A methionine sits at the centre of this site on a glutathione-dependent formaldehyde-activating enzyme from Pseudomonadota. Its flexible, nonpolar side chain extends from a strand toward the second helix of a 91-residue minibinder.

Target sequence: MAALNHLNCEAEKVAKIKGGCLCGEVQYESTAEPLMVAACHCTNCRKQSGTAFSMNIGVPADSVSVTGGSLTTYEDAGASGEPVLRKFCNKCGSPILTNLKAADGVSFIKAGTLDDSSWVVPGAEIWCDSKASWGSLGEALPKMPGNPPFG

Starting binder sequence: GELTEEEKELAEKAKEKGKKAIEKYEDYLDDPEKELSFEEFLDLFTAYSAFVRVRNSKEEEFMKLAERVSEIFFAVVERNKGGKLLKKLQI

Backbone model:
């Protein structure tokens, strides 16, 4: 007989951290509070993501549940000499998360794969000496809330 | 405006993390020989990030703790600029 104590759940018990890959094969969730949020401008992040930087959500590694048989690891040789384990969906290519051998207790979720990223507040930018010159979009560009109209 | 109930809870958690981080790492500011391991750096970064998440708090204790944690965090970043510690944070 299970206790009926779920109504005592705090807001942090709601799985704010949920997401997955483009094709839907890989899915993840965590109920942990984010440990940190950082934009990484290193060239390896740019090559893996195909964009100017990766935005990363650090969470306790043991708090992350990942499903999907297409999750695949690319073992990257990091600049420190310690392996950087870059996990992605091998069906659609979405980068999902990174584990660092130097700190195996933390998983870094790629924020672009979150179902809801509205709570993301970046705290720092790292590897800024490698920052792409085009990696910041200015105020001068037109801003459209959705798909451009064709009329 | 006033903090939401969620923001109040996060602010209290940030203060708790901040007090612990100050206790562990504050001597960094007074000891030029002190070095942090990568795990200690991430722990400090976690405490700093907790304040960033609720930076709209105006409570005096919150602001004082946020300022102190930030001071320690940025001192570590500055002393290790271009060094081996920050190279490990390649995500």

That methionine is the target's Met36. Nearby, the binder's tail, ending in Ile91, is anchored by backbone hydrogen bonds. All structures and binding outcomes here are computed predictions, with no affinity measurements behind them. Each mutant of the binder is compared with the parent sequence, the best design so far.

What does Ser49Asp do to a helix 2 serine that rests against the target's Met36?

Result: Predicted affinity decreases sharply, and the mutant cannot be placed reliably. Burying a charge may be too costly in this particular sequence.

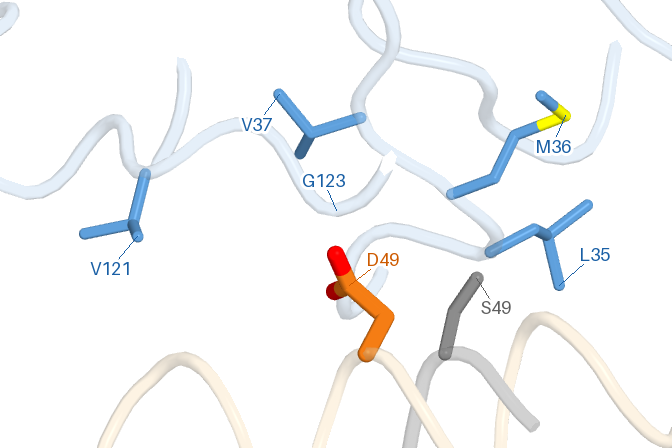
Ser49Asp near target Met36, Val37 and Gly123, with the old side chain gray, the new one orange and target residues blue. Throughout, dashed lines are the polar contacts of just the one model drawn; some don't hold up in repeat predictions, and the text doesn't count them.

How does Thr46Phe fare, replacing a helix 2 threonine that touches the target's Leu35?

Result: Predicted affinity increases, and this mutant becomes the parent sequence. The ring reaches target Leu35, Met36 and Val106, probably covering this nonpolar patch better than threonine. The binder also shifts, bringing its Phe45 and Phe73 against target Met144 and drawing its Leu42 away from Met36.

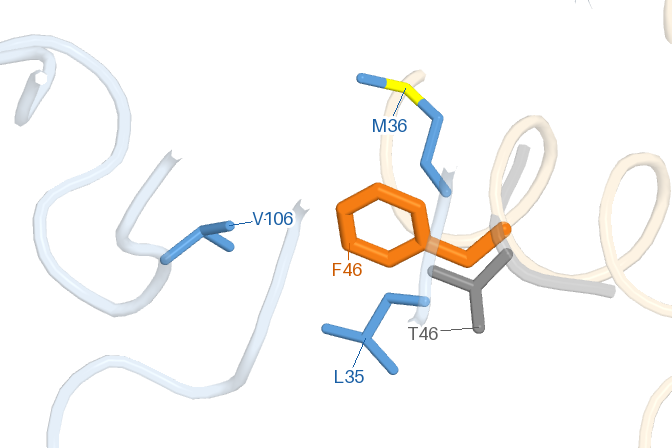
Thr46Phe beside target Leu35, Met36 and Val106.

What follows from Tyr48Ile, where the helix 2 tyrosine lies against the target's Pro142?

Result: The substitution is predicted to be damaging. Isoleucine meets target Met144 instead, and binder Phe45 gains target Ile126. These contacts may not make up for losing an aromatic ring against proline.

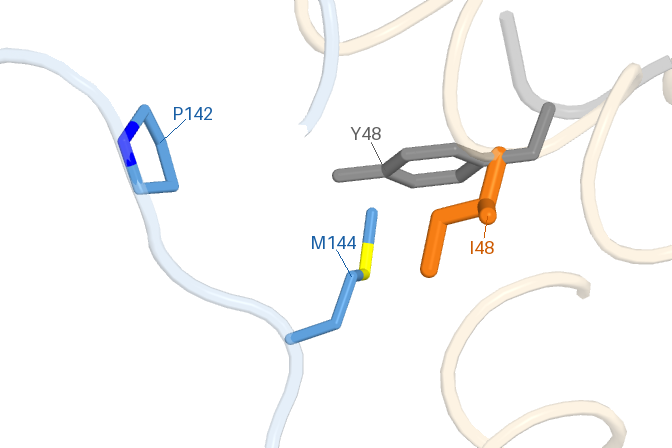
Tyr48Ile with target Pro142 and Met144.

Further along helix 2, Val52 touches the target's Gly123. What happens with Val52Trp?

Result: Tryptophan is predicted to be advantageous and is carried forward. It keeps target Gly123 and adds Ala140 and Pro142, suggesting that its broad ring spans surface beyond valine's reach.

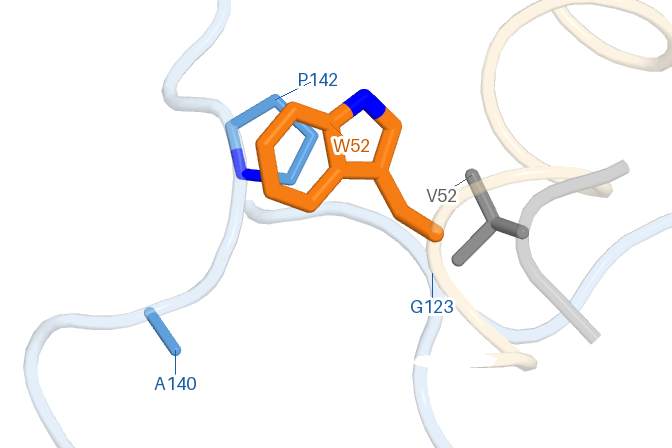
Val52Trp with target Gly123, Ala140 and Pro142.

What about Leu42Trp with Lys87Trp? The helix 2 leucine grazes target Ala103, while the helix 4 lysine contacts target Ser80 and Pro148.

Result: Predicted affinity falls steeply, with no dependable bound arrangement. Either bulky ring could crowd the interface, but their effects cannot be separated.

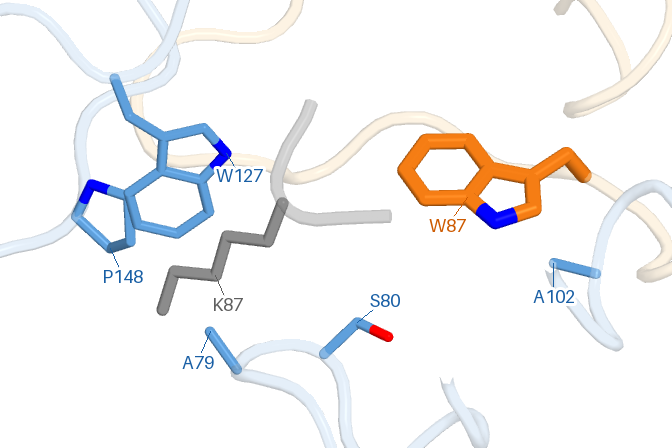
Lys87Trp near target Ser80, Trp127 and Pro148.

How do Phe41Val and Ser49Gln work together? In the parent sequence, these helix 2 residues touch target Met144 and Gly123, respectively.

Result: The pair is predicted to be severely damaging. Gln49 adds contact with target Met36 and a hydrogen bond to the Gly123 backbone, but Val41 has no lasting partner, and binder Phe38 loses target Leu100. Lost nonpolar packing may outweigh the gains, though glutamine could also fit poorly.

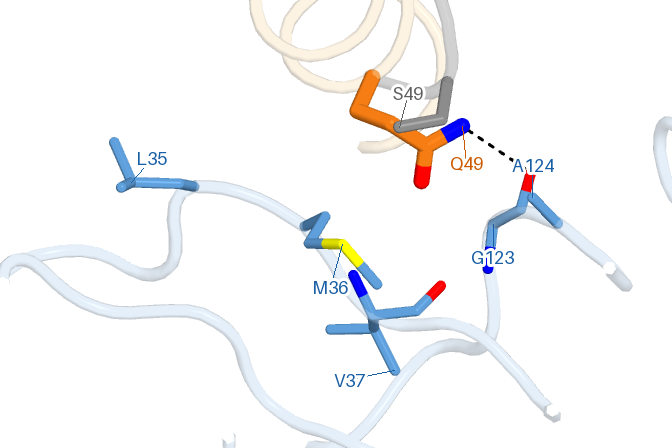
Ser49Gln beside target Met36, Val37 and Gly123.

What does Ile91Gln do at the binder's tip? The isoleucine nestles among target Met36, Asn56, Phe108 and Ile126, while its backbone hydrogen-bonds to Arg86, Thr98 and Lys110.

Result: A large decrease in predicted affinity follows, and the binder's position becomes uncertain. A polar amide probably suits this largely hydrophobic pocket poorly.

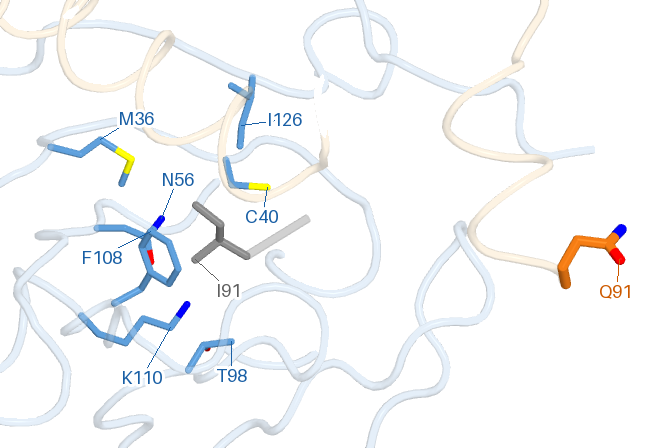
Ile91Gln among target Met36, Asn56, Phe108 and Ile126.

And Phe45Val with Ile91Ser? This alters the same tip, plus a helix 2 ring touching target Met36, Ala124, Ile126 and Met144.

Result: The combination is predicted to be highly damaging, leaving no trustworthy model of the complex. Both substitutions remove nonpolar bulk, a plausible cause that cannot be assigned to either alone.

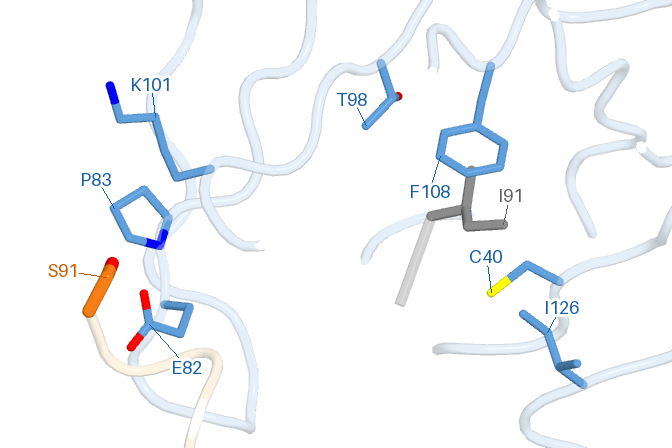
Ile91Ser near target Thr98, Phe108 and Ile126.

Also in the tail, Leu89 leans on target Ile126 and makes a backbone hydrogen bond to Trp127. How does Leu89Trp fare?

Result: Predicted affinity drops markedly, and no clear binding geometry emerges. Tryptophan may be too large to let the tail lie where its backbone bonds can form.

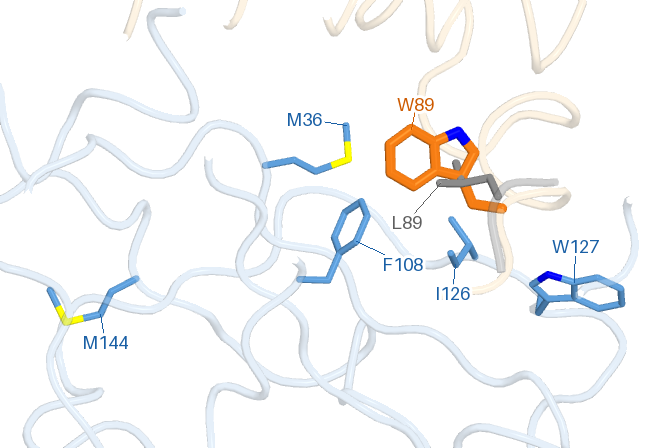
Leu89Trp beside target Ile126 and Trp127.

What comes of Lys17Glu with Arg53Asn? The helix 1 lysine only brushes target Leu35, whereas the helix 2 arginine contacts target Val37 and Val121, hydrogen-bonding to the latter's backbone.

Result: Together they greatly decrease predicted affinity. Glu17 makes no consistent contact, Asn53 just skims target Pro34, and binder Ile91 loses its bond to target Arg86. Asparagine probably lacks arginine's reach, although the charge reversal may contribute.

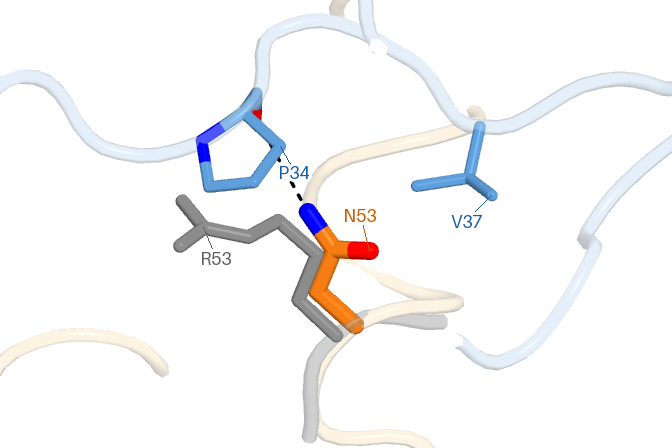
Arg53Asn with target Pro34 and Val37.

What is the effect of Phe38Tyr plus Arg55Pro? The helix 2 ring sits against target Leu100, Ala102 and Ala103, and the loop arginine lightly touches target Pro122, Ala140 and Leu141.

Result: This mutant is predicted to be strongly damaging, and its contacts cannot be read reliably. A hydroxyl on a nonpolar patch, a proline restricting the loop, or both could be responsible.

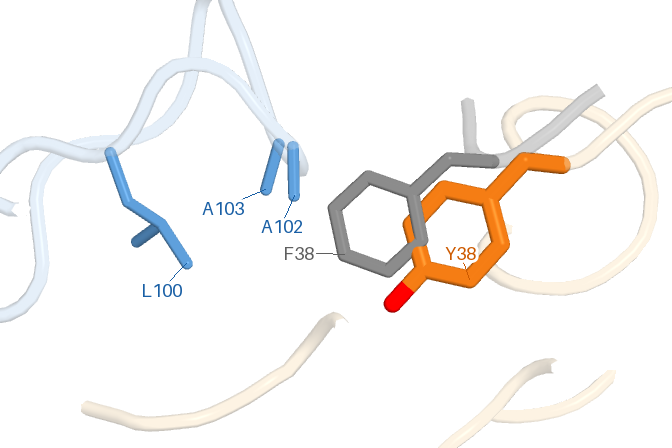
Phe38Tyr with target Leu100, Ala102 and Ala103.

How about Leu86Glu with Ile91Gly? The helix 4 leucine has no stable target contact, while the isoleucine occupies the pocket by target Phe108 and Ile126.

Result: Predicted affinity is far lower, with no convincing placement of the binder. Glycine would leave the pocket empty, consistent with the other substitutions at the tip, though the added glutamate may also matter.

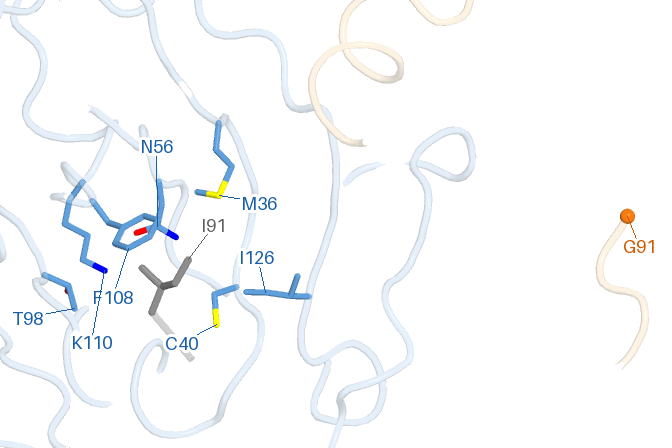
Ile91Gly among target Met36, Phe108 and Ile126.

What happens when Ser49Asp is paired with Lys88Met? The serine now touches target Gly123, and the helix 4 lysine touches target Ser80.

Result: Predicted affinity increases, and both substitutions enter the parent sequence. Asp49 contacts target Met36 and Gly123 and hydrogen-bonds to the Val37 backbone. Met88 lies against target Ser80 and Glu82, while binder Lys84 gains a salt bridge to that glutamate.

Aspartate was predicted to be very damaging in the starting binder, so context matters. Phe46 and Trp52 may now position it to accept a backbone hydrogen bond, or Met88 may supply the benefit.

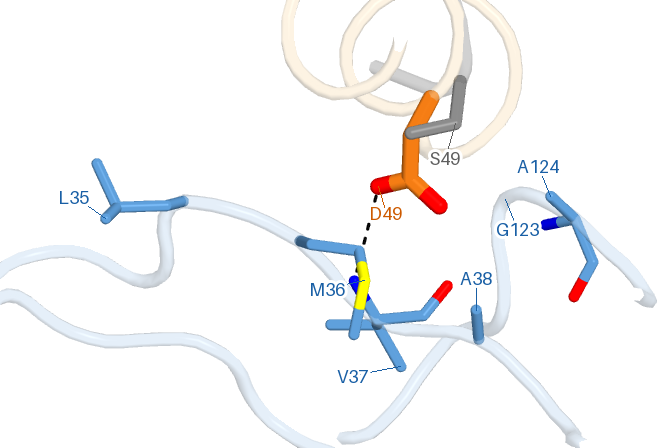
Ser49Asp beside target Met36, Val37 and Gly123.

What does the reversal Trp52Val do, replacing the ring that rests on target Gly123 and Pro142?

Result: Going back is predicted to be damaging, so tryptophan stays. Valine retains only the glycine contact, and binder Phe46 and Ile91 lose target Phe108 and Met36, respectively. The large ring may help seat the wider interface.

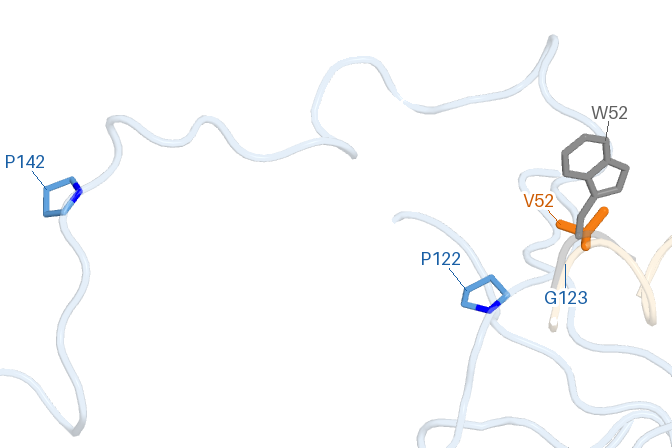
Trp52Val with target Pro122, Gly123 and Pro142.

How does Asp49Met fare, given that the aspartate touches target Met36 and Gly123 and bonds to the Val37 backbone?

Result: Predicted affinity decreases. Methionine keeps both packing contacts and adds target Ala124, but the hydrogen bond is lost. The binder also shifts, placing its Arg53 near the like-charged target Lys16. Here a well-placed polar bond seems worth more than extra nonpolar surface.

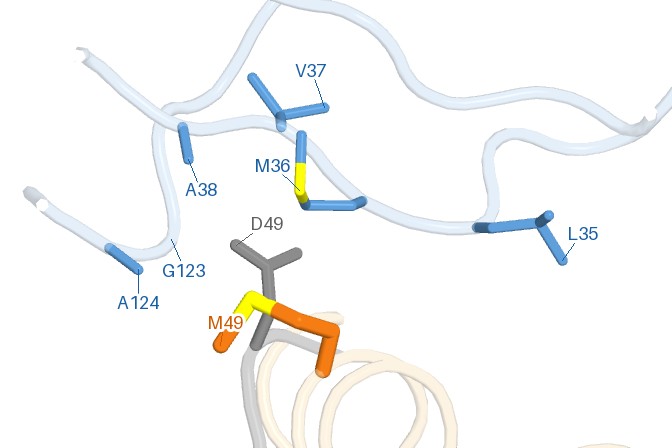
Asp49Met near target Met36, Val37, Gly123 and Ala124.

What does Glu39Leu change, where the helix 2 glutamate contacts the target's Ala103?

Result: The substitution is predicted to be very damaging. Leucine reaches target Leu35 and Val106, but the binder moves. Its Phe46 loses target Phe108, and its Arg53 loses a bond to the target's Pro34 backbone. The new hydrophobic contact may pull the helix out of a better alignment.

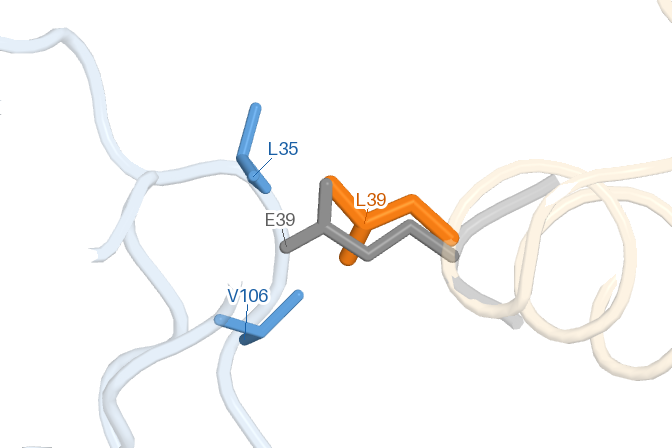
Glu39Leu with target Leu35 and Val106.

The best design overall carries Thr46Phe, Ser49Asp, Val52Trp and Lys88Met. Its predicted affinity is far above that of the starting binder, and its interface is modelled with confidence.

Final binder sequence: GELTEEEKELAEKAKEKGKKAIEKYEDYLDDPEKELSFEEFLDLFFAYDAFWRVRNSKEEEFMKLAERVSEIFFAVVERNKGGKLLKMLQI

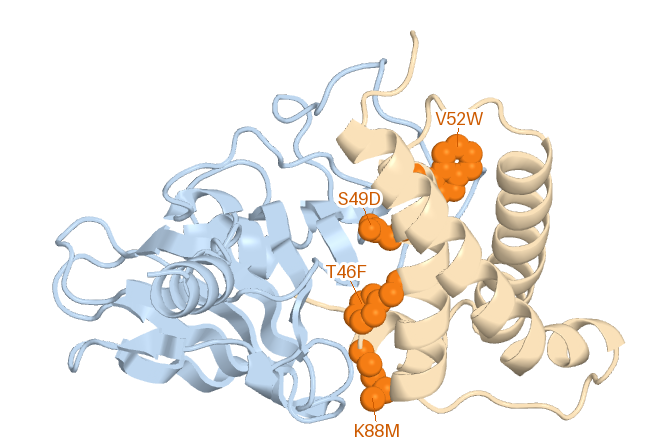
The final complex, with the target pale blue, the binder pale orange and side chains that differ from the start as orange spheres.

For this target, the predictions favor a helix with an aromatic face. Binder Phe46 covers the patch around target Met36, and binder Trp52 spans target Gly123 and Pro142. Tyrosine is preferred over isoleucine at binder position 48. The binder's Phe38, Phe41, Phe45 and long Arg53 also look worth keeping, although each was changed only alongside another residue.

At binder position 49, they favor an aspartate that can bond to the target's backbone, a benefit seen only in the company of Phe46, Trp52 and Met88. In the tail, they favor medium-sized aliphatic side chains, Leu89 and Ile91, with their backbone hydrogen bonds intact. They argue against a polar or tiny residue at the tip, tryptophan at 89, and hydrophobic substitutions at 39 or 49 that gain local contacts while moving the binder off its existing ones.